# A nanobody against a Verrucomicrobiota transcriptional regulator

An arginine projects from a strand of the target, a transcriptional regulator from Verrucomicrobiota, placing a positive charge beside the hydrophobic side chains of the binding site. The binder is a 118-residue nanobody. All structures and binding effects described here come from computation, and none has been measured in a laboratory.

Target sequence: MITLGTTLRCNLPPRHIWVVLSDPQRTGGDILMVNMTSLTEECVDDLCVLGPEDFDLLTHKTTVAYSRHRAGPIAGLQGLIDNGSFSVVKPVARAMLLKILDGARKSPQLPAARKALLG

Starting nanobody: QVQLQESGGGLVQPGGSLRLSCIASGRSVSEFSMGWFRQVPGKERTFVSGISWSSGSTYYVNSVKGRFTISRDRAKNTVYLQMNSLKPEDTAVYYCAADDPYEIKFYWGQGTQVTVSS

Numbering runs sequentially along each chain, without an antibody scheme.

At the start, the nanobody's CDR3 lies against that arginine, Arg70, and nearby hydrophobic residues. CDR1 and CDR2 face the target loop carrying Leu12, Pro13 and Arg15, while framework Phe37 and Phe47 meet target Asn83. Every trial changes the nanobody and is compared with the best design so far.

## E31L

E31L leaves predicted affinity about level and is not kept. Neither glutamate nor leucine at this CDR1 position touches the target consistently, so the swap probably has little to act on.

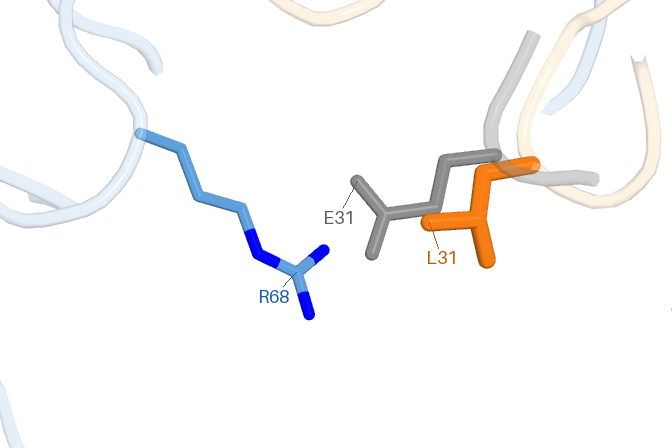
E31L near target Arg68, with the old side chain gray, the new one orange and target residues blue. In every panel, a dashed line is a polar contact in that particular model; only those that persist from model to model count as bonds in the text.

## Y59M+I104V

With Y59M+I104V, predicted affinity falls sharply. CDR2's Tyr59 lies against target Pro13 and Arg15, hydrogen bonding to the latter. CDR3's Ile104 nestles among target Ile31, Met33, Arg70, Ala71, Gly72 and Leu77. The variant cannot be placed reliably; losing the ring or shortening the isoleucine could each be responsible.

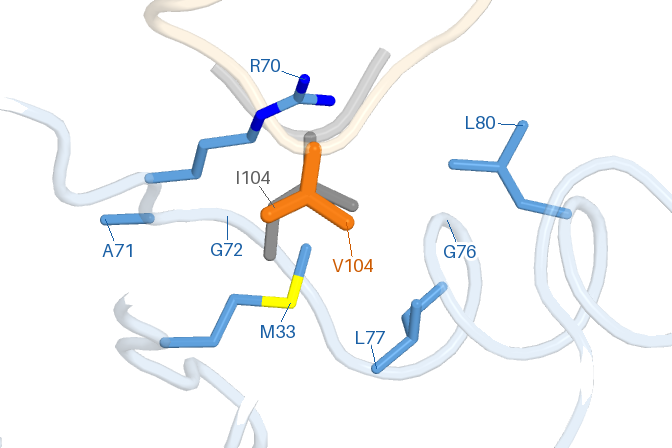
I104V among target Met33, Arg70, Ala71 and Leu77.

## I51N+I104P

I51N+I104P brings a large predicted loss, with no dependable binding arrangement. Ile51 in CDR2 only grazes target Pro13, making position 104 the likelier culprit: proline reaches less far into the pocket and constrains the backbone. The pairing leaves this unproven.

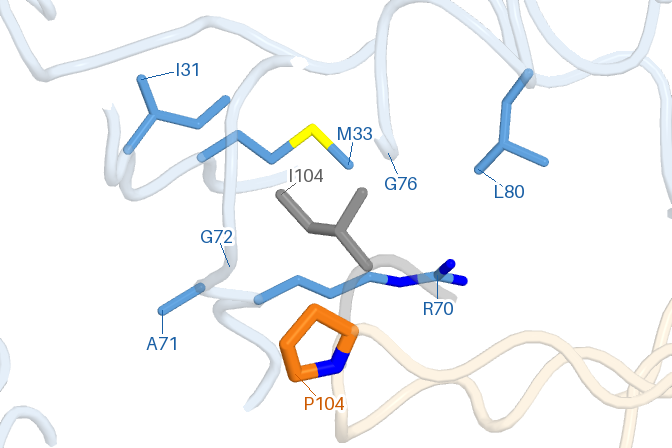
I104P laid onto the earlier design's pose, near target Ile31, Met33 and Arg70.

## D100T+I104Q

The D100T+I104Q variant is expected to be a much weaker binder, and its position is uncertain. CDR3's Asp100 merely brushes target Arg70. Glutamine at 104 would bring a polar amide into largely hydrophobic surroundings, a plausible penalty, though threonine may contribute.

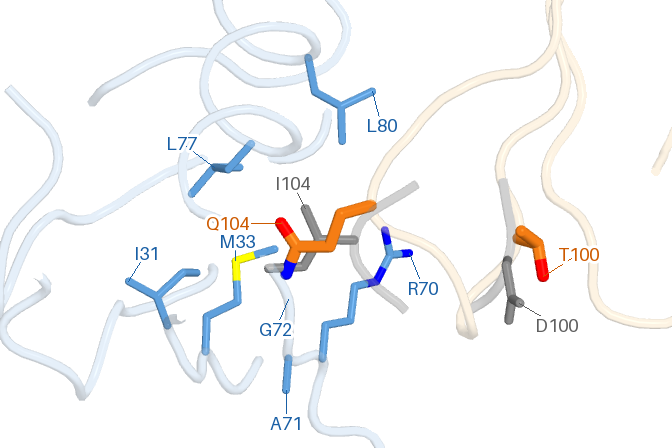
I104Q and D100T with target Ile31, Met33, Arg70 and Leu77.

## G50Y+I104M

Predicted affinity is far lower for G50Y+I104M, which yields no trustworthy complex. CDR2's Gly50 sits just beside target Leu12 and Pro13, where a tyrosine may not fit. Methionine keeps position 104 hydrophobic but lacks isoleucine's branched shape.

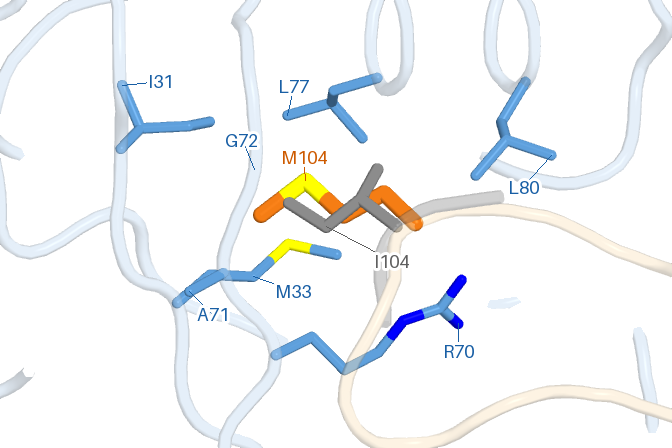
I104M among target Ile31, Met33, Arg70 and Leu77.

## D99N

Predicted affinity falls with D99N. Asp99 in CDR3 rests on target Leu12 and forms a salt bridge with Arg70. Asparagine, similar in size but neutral, keeps only the packing. Losing the charge pair with nothing in its place probably explains the result.

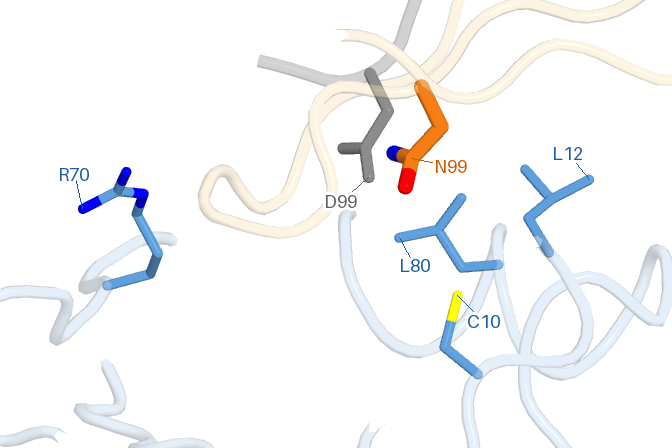
D99N with target Leu12 and Arg70.

## G50A+Y59R

G50A+Y59R produces a steep predicted loss and no credible placement. Alanine may crowd target Leu12 and Pro13, while arginine replaces Tyr59's ring with a positive charge near target Arg15. The starting design remains the best design so far.

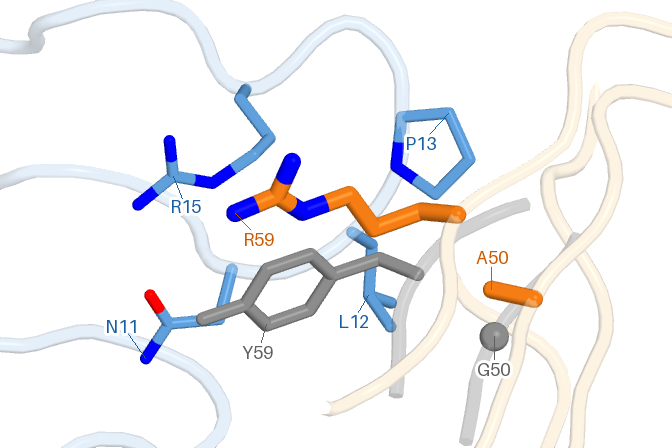
Y59R and G50A beside target Asn11, Leu12, Pro13 and Arg15.

## S33A+S52N

S33A+S52N makes little difference to predicted affinity and is set aside. In CDR1, alanine preserves Ser33's packing against target Leu12 but loses its hydrogen bond to the Pro13 backbone. In CDR2, Asn52 packs against that proline and bonds to its backbone, where Ser52 hardly reached. One bond may compensate for the other.

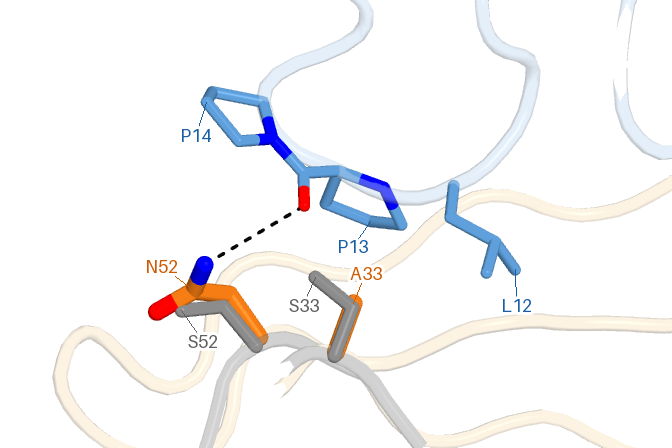
S33A and S52N beside target Leu12, Pro13 and Pro14.

## F106M

Predicted affinity rises with F106M, which becomes the best design so far. CDR3's Phe106 touches target Leu12, Leu80 and Ser85; methionine retains just the leucines. The contacts alone do not explain the gain, but a slimmer, nonaromatic side chain may settle more comfortably here.

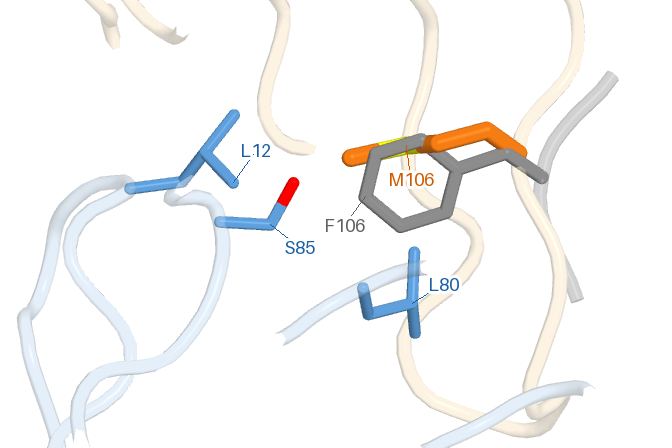
F106M with target Leu12, Leu80 and Ser85.

## S33D+D100W

S33D+D100W is expected to be a far weaker binder, with no reliable pose. Aspartate puts a charge where Ser33 meets target Leu12 and the Pro13 backbone. Tryptophan adds considerable bulk where Asp100 skims target Arg70. Either could be disruptive.

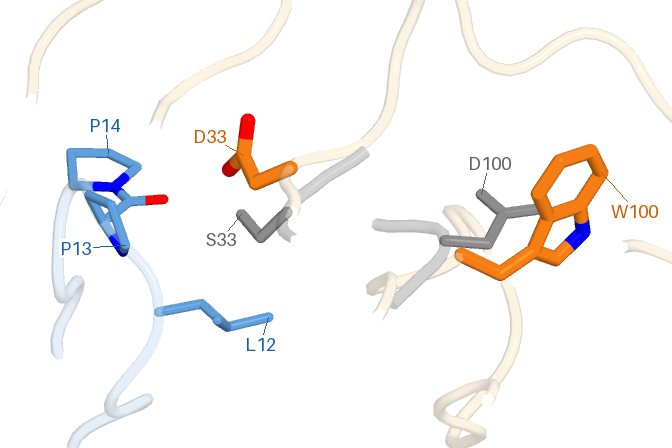
S33D and D100W, with target Leu12, Pro13 and Pro14.

## E31W+Y59L

For E31W+Y59L, predicted affinity falls steeply and the arrangement is unresolved. In the best design so far, Glu31 forms a salt bridge with target Arg68, and Tyr59 also touches target Asn11. Tryptophan cannot supply the charge, and leucine offers neither a flat ring nor a hydroxyl for target Arg15.

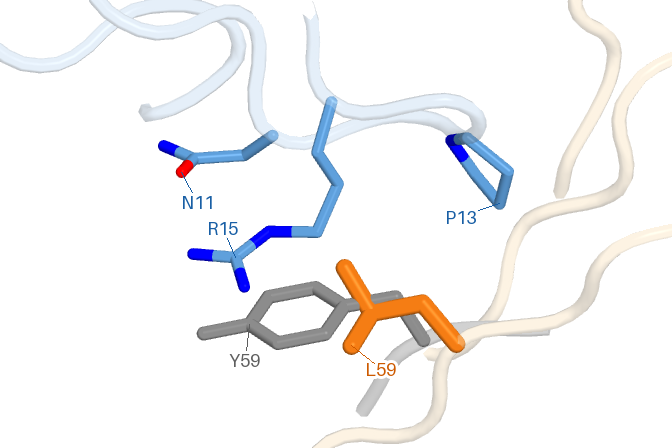
Y59L beside target Asn11, Pro13 and Arg15.

## S33D+S52A

A large predicted loss follows S33D+S52A, again without a convincing complex. Alanine trims Ser52, which now rests against target Pro13. Both Asp33 variants fare badly, suggesting that charge is unwelcome beside target Leu12, though neither tests it alone.

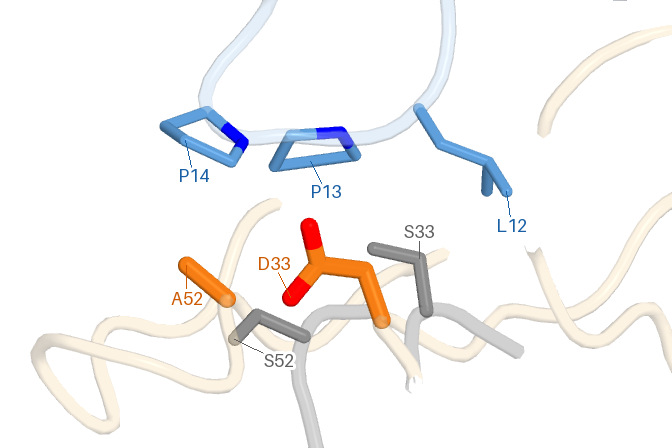
S33D and S52A beside target Leu12, Pro13 and Pro14.

## Y102E

Y102E leaves predicted affinity essentially unchanged and is not adopted. CDR3's Tyr102 packs against and hydrogen bonds to target Arg68, whereas glutamate only brushes His69 and Arg70. Elsewhere, nanobody Trp108 gains contact with target Asn83, and Tyr59 leaves target Asn11. The ring at 102 appears dispensable here.

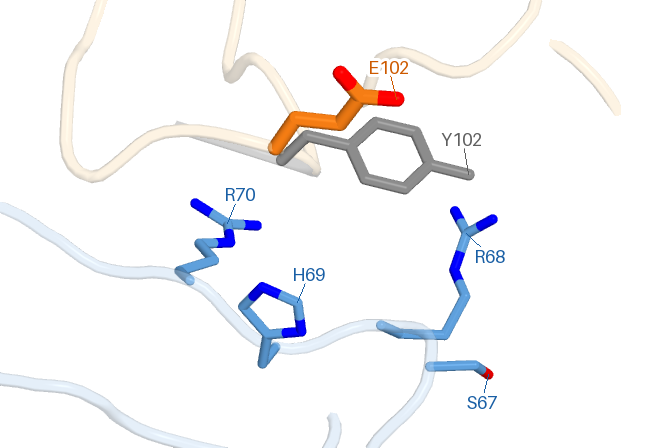
Y102E with target Arg68, His69 and Arg70.

## Y59F+D99Y

Predicted affinity is much lower with Y59F+D99Y. Phe59 keeps the ring's packing but loses the hydrogen bond to target Arg15. Tyr99 trades the Arg70 salt bridge for contact with target Leu12 and Phe86. Nanobody Glu103 also loses its backbone bond to Arg70, and Ile104 leaves target Ile31 and Ala71, suggesting that CDR3 is displaced.

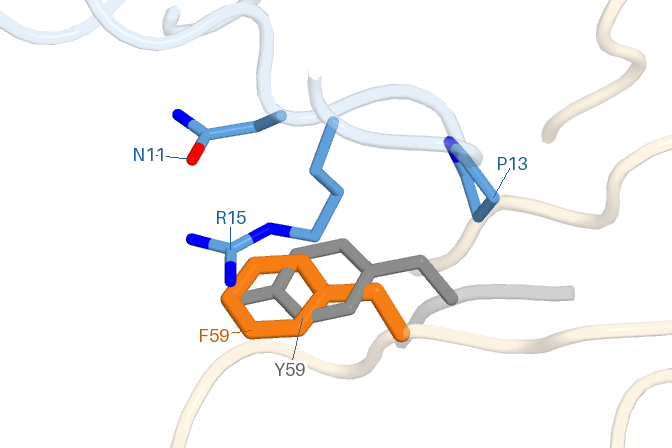
Y59F beside target Asn11, Pro13 and Arg15.

## D99L+Y102A

D99L+Y102A gives a predicted loss. Leu99 forfeits the salt bridge and only grazes target Cys10 and Leu12, while Ala102 gives up target Arg68. Glu103's backbone bond to target Arg70 disappears, as does Ile104's packing against target Gly72 and Gly76. CDR3 seems to loosen without gaining another anchor.

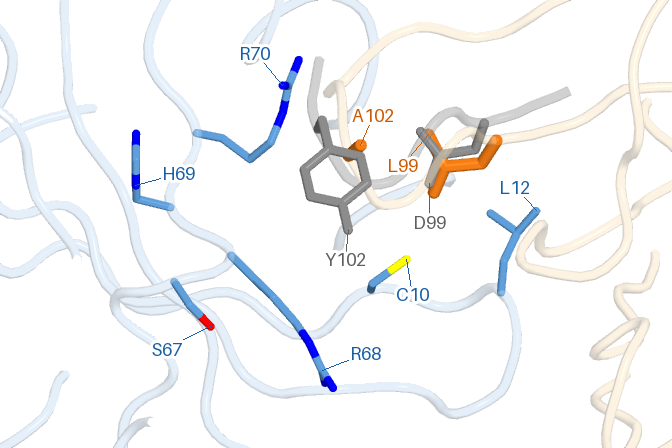
D99L and Y102A with target Cys10, Leu12, Arg68 and Arg70.

## D100S+M106L

D100S+M106L gives a predicted gain and is carried forward. Ser100 makes a backbone hydrogen bond to target Arg70, which Asp100 scarcely touched. Leu106 keeps methionine's contact with target Leu80 but drops Leu12. The new bond may help, although the credit cannot be divided between the changes.

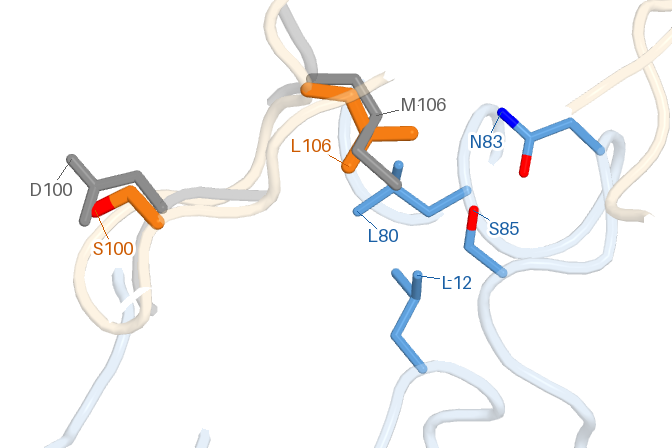
M106L and D100S, with target Leu12, Leu80, Asn83 and Ser85.

## G50L+L106E

With G50L+L106E, predicted affinity is far lower and no placement is dependable. Leucine demands room beside target Leu12 and Pro13 that glycine does not. Glutamate would set a charge against hydrophobic target Leu80, a likely additional cost.

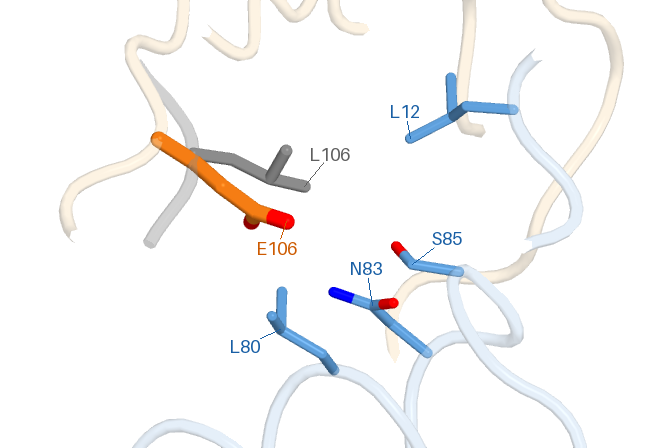
L106E laid onto the earlier design's pose, near target Leu12 and Leu80.

## G35R

G35R alone causes a large predicted loss, leaving the binding arrangement uncertain. Gly35 in CDR1 lies just within reach of target Leu12. A long, charged side chain probably has nowhere to go, and may also disturb the nanobody's own packing.

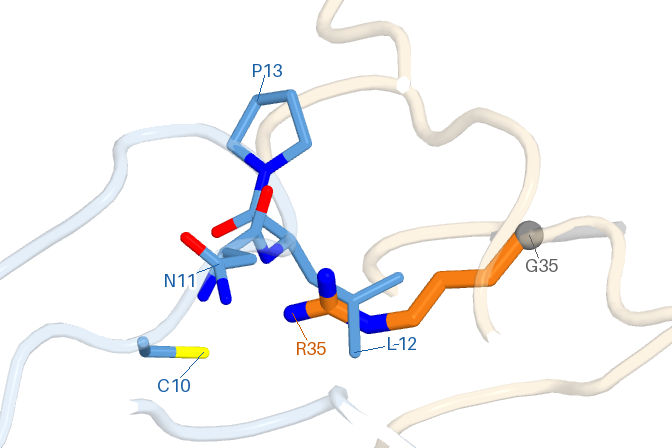
G35R laid onto the earlier design's pose, near target Asn11, Leu12 and Pro13.

## D99P+P101R

The D99P+P101R variant is expected to be a stronger binder and is kept. Pro99 stays against target Leu12 without the salt bridge. Arg101 loses Pro101's backbone bond to target Arg70, only brushing that residue and His69. Glu103's bond to Arg70 and Ile104's contact with target Gly76 also go.

In exchange, Tyr102 packs against target His69 and pairs backbone to backbone with Ala71, while Phe37 gains target Ser85. Moving the proline may reshape CDR3 enough to outweigh the lost charge pair, though neither change is tested separately.

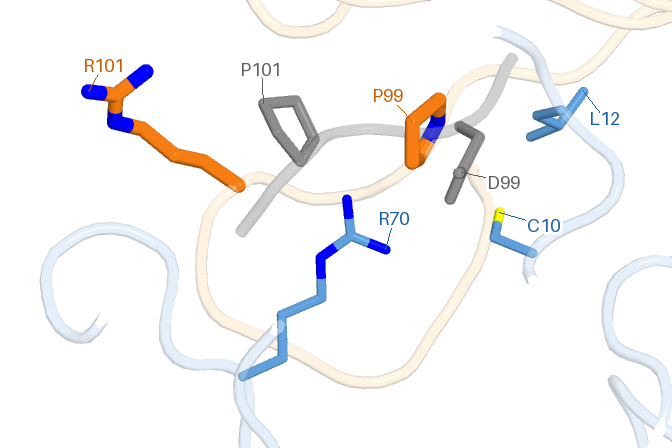
D99P and P101R, with target Cys10, Leu12 and Arg70.

## The final design

The best design overall carries D99P+D100S+P101R+F106L, all in CDR3. Its predicted affinity is far higher than the starting nanobody's, and its interface is modelled with confidence.

Final nanobody: QVQLQESGGGLVQPGGSLRLSCIASGRSVSEFSMGWFRQVPGKERTFVSGISWSSGSTYYVNSVKGRFTISRDRAKNTVYLQMNSLKPEDTAVYYCAAPSRYEIKLYWGQGTQVTVSS

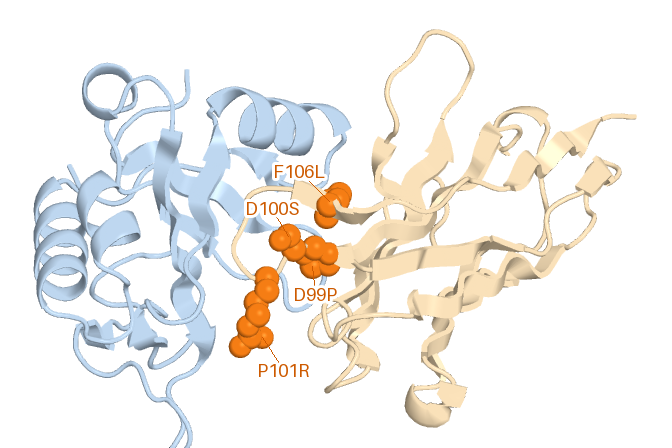
The final complex, target pale blue and nanobody pale orange, with side chains that differ from the start as orange spheres.

## What this target wants

The predictions favor a CDR3 that combines hydrophobic packing with backbone hydrogen bonds. Ile104 fills the pocket around target Ile31, Met33 and Leu77, and a nonaromatic hydrophobic residue at 106 meets target Leu80. Ser100 bonds to target Arg70, while Tyr102 and Ile104 pair with the Ala71 backbone. Position 99 does well as aspartate paired with Arg70, and better as proline alongside Arg101.

Outside CDR3, they favor keeping Tyr59's ring and hydroxyl against target Pro13 and Arg15, glycines at 35 and 50, and a small neutral residue at 33. Framework Phe37 and Phe47 supply packing around target Asn83, although neither is varied.

Avoid arginine at 35 and simply neutralizing Asp99, each a predicted loss on its own. Replacing Ile104 or Tyr59, enlarging Gly50, and putting acidic residues at 33 or 106 also look unfavorable, though that evidence comes entirely from paired changes.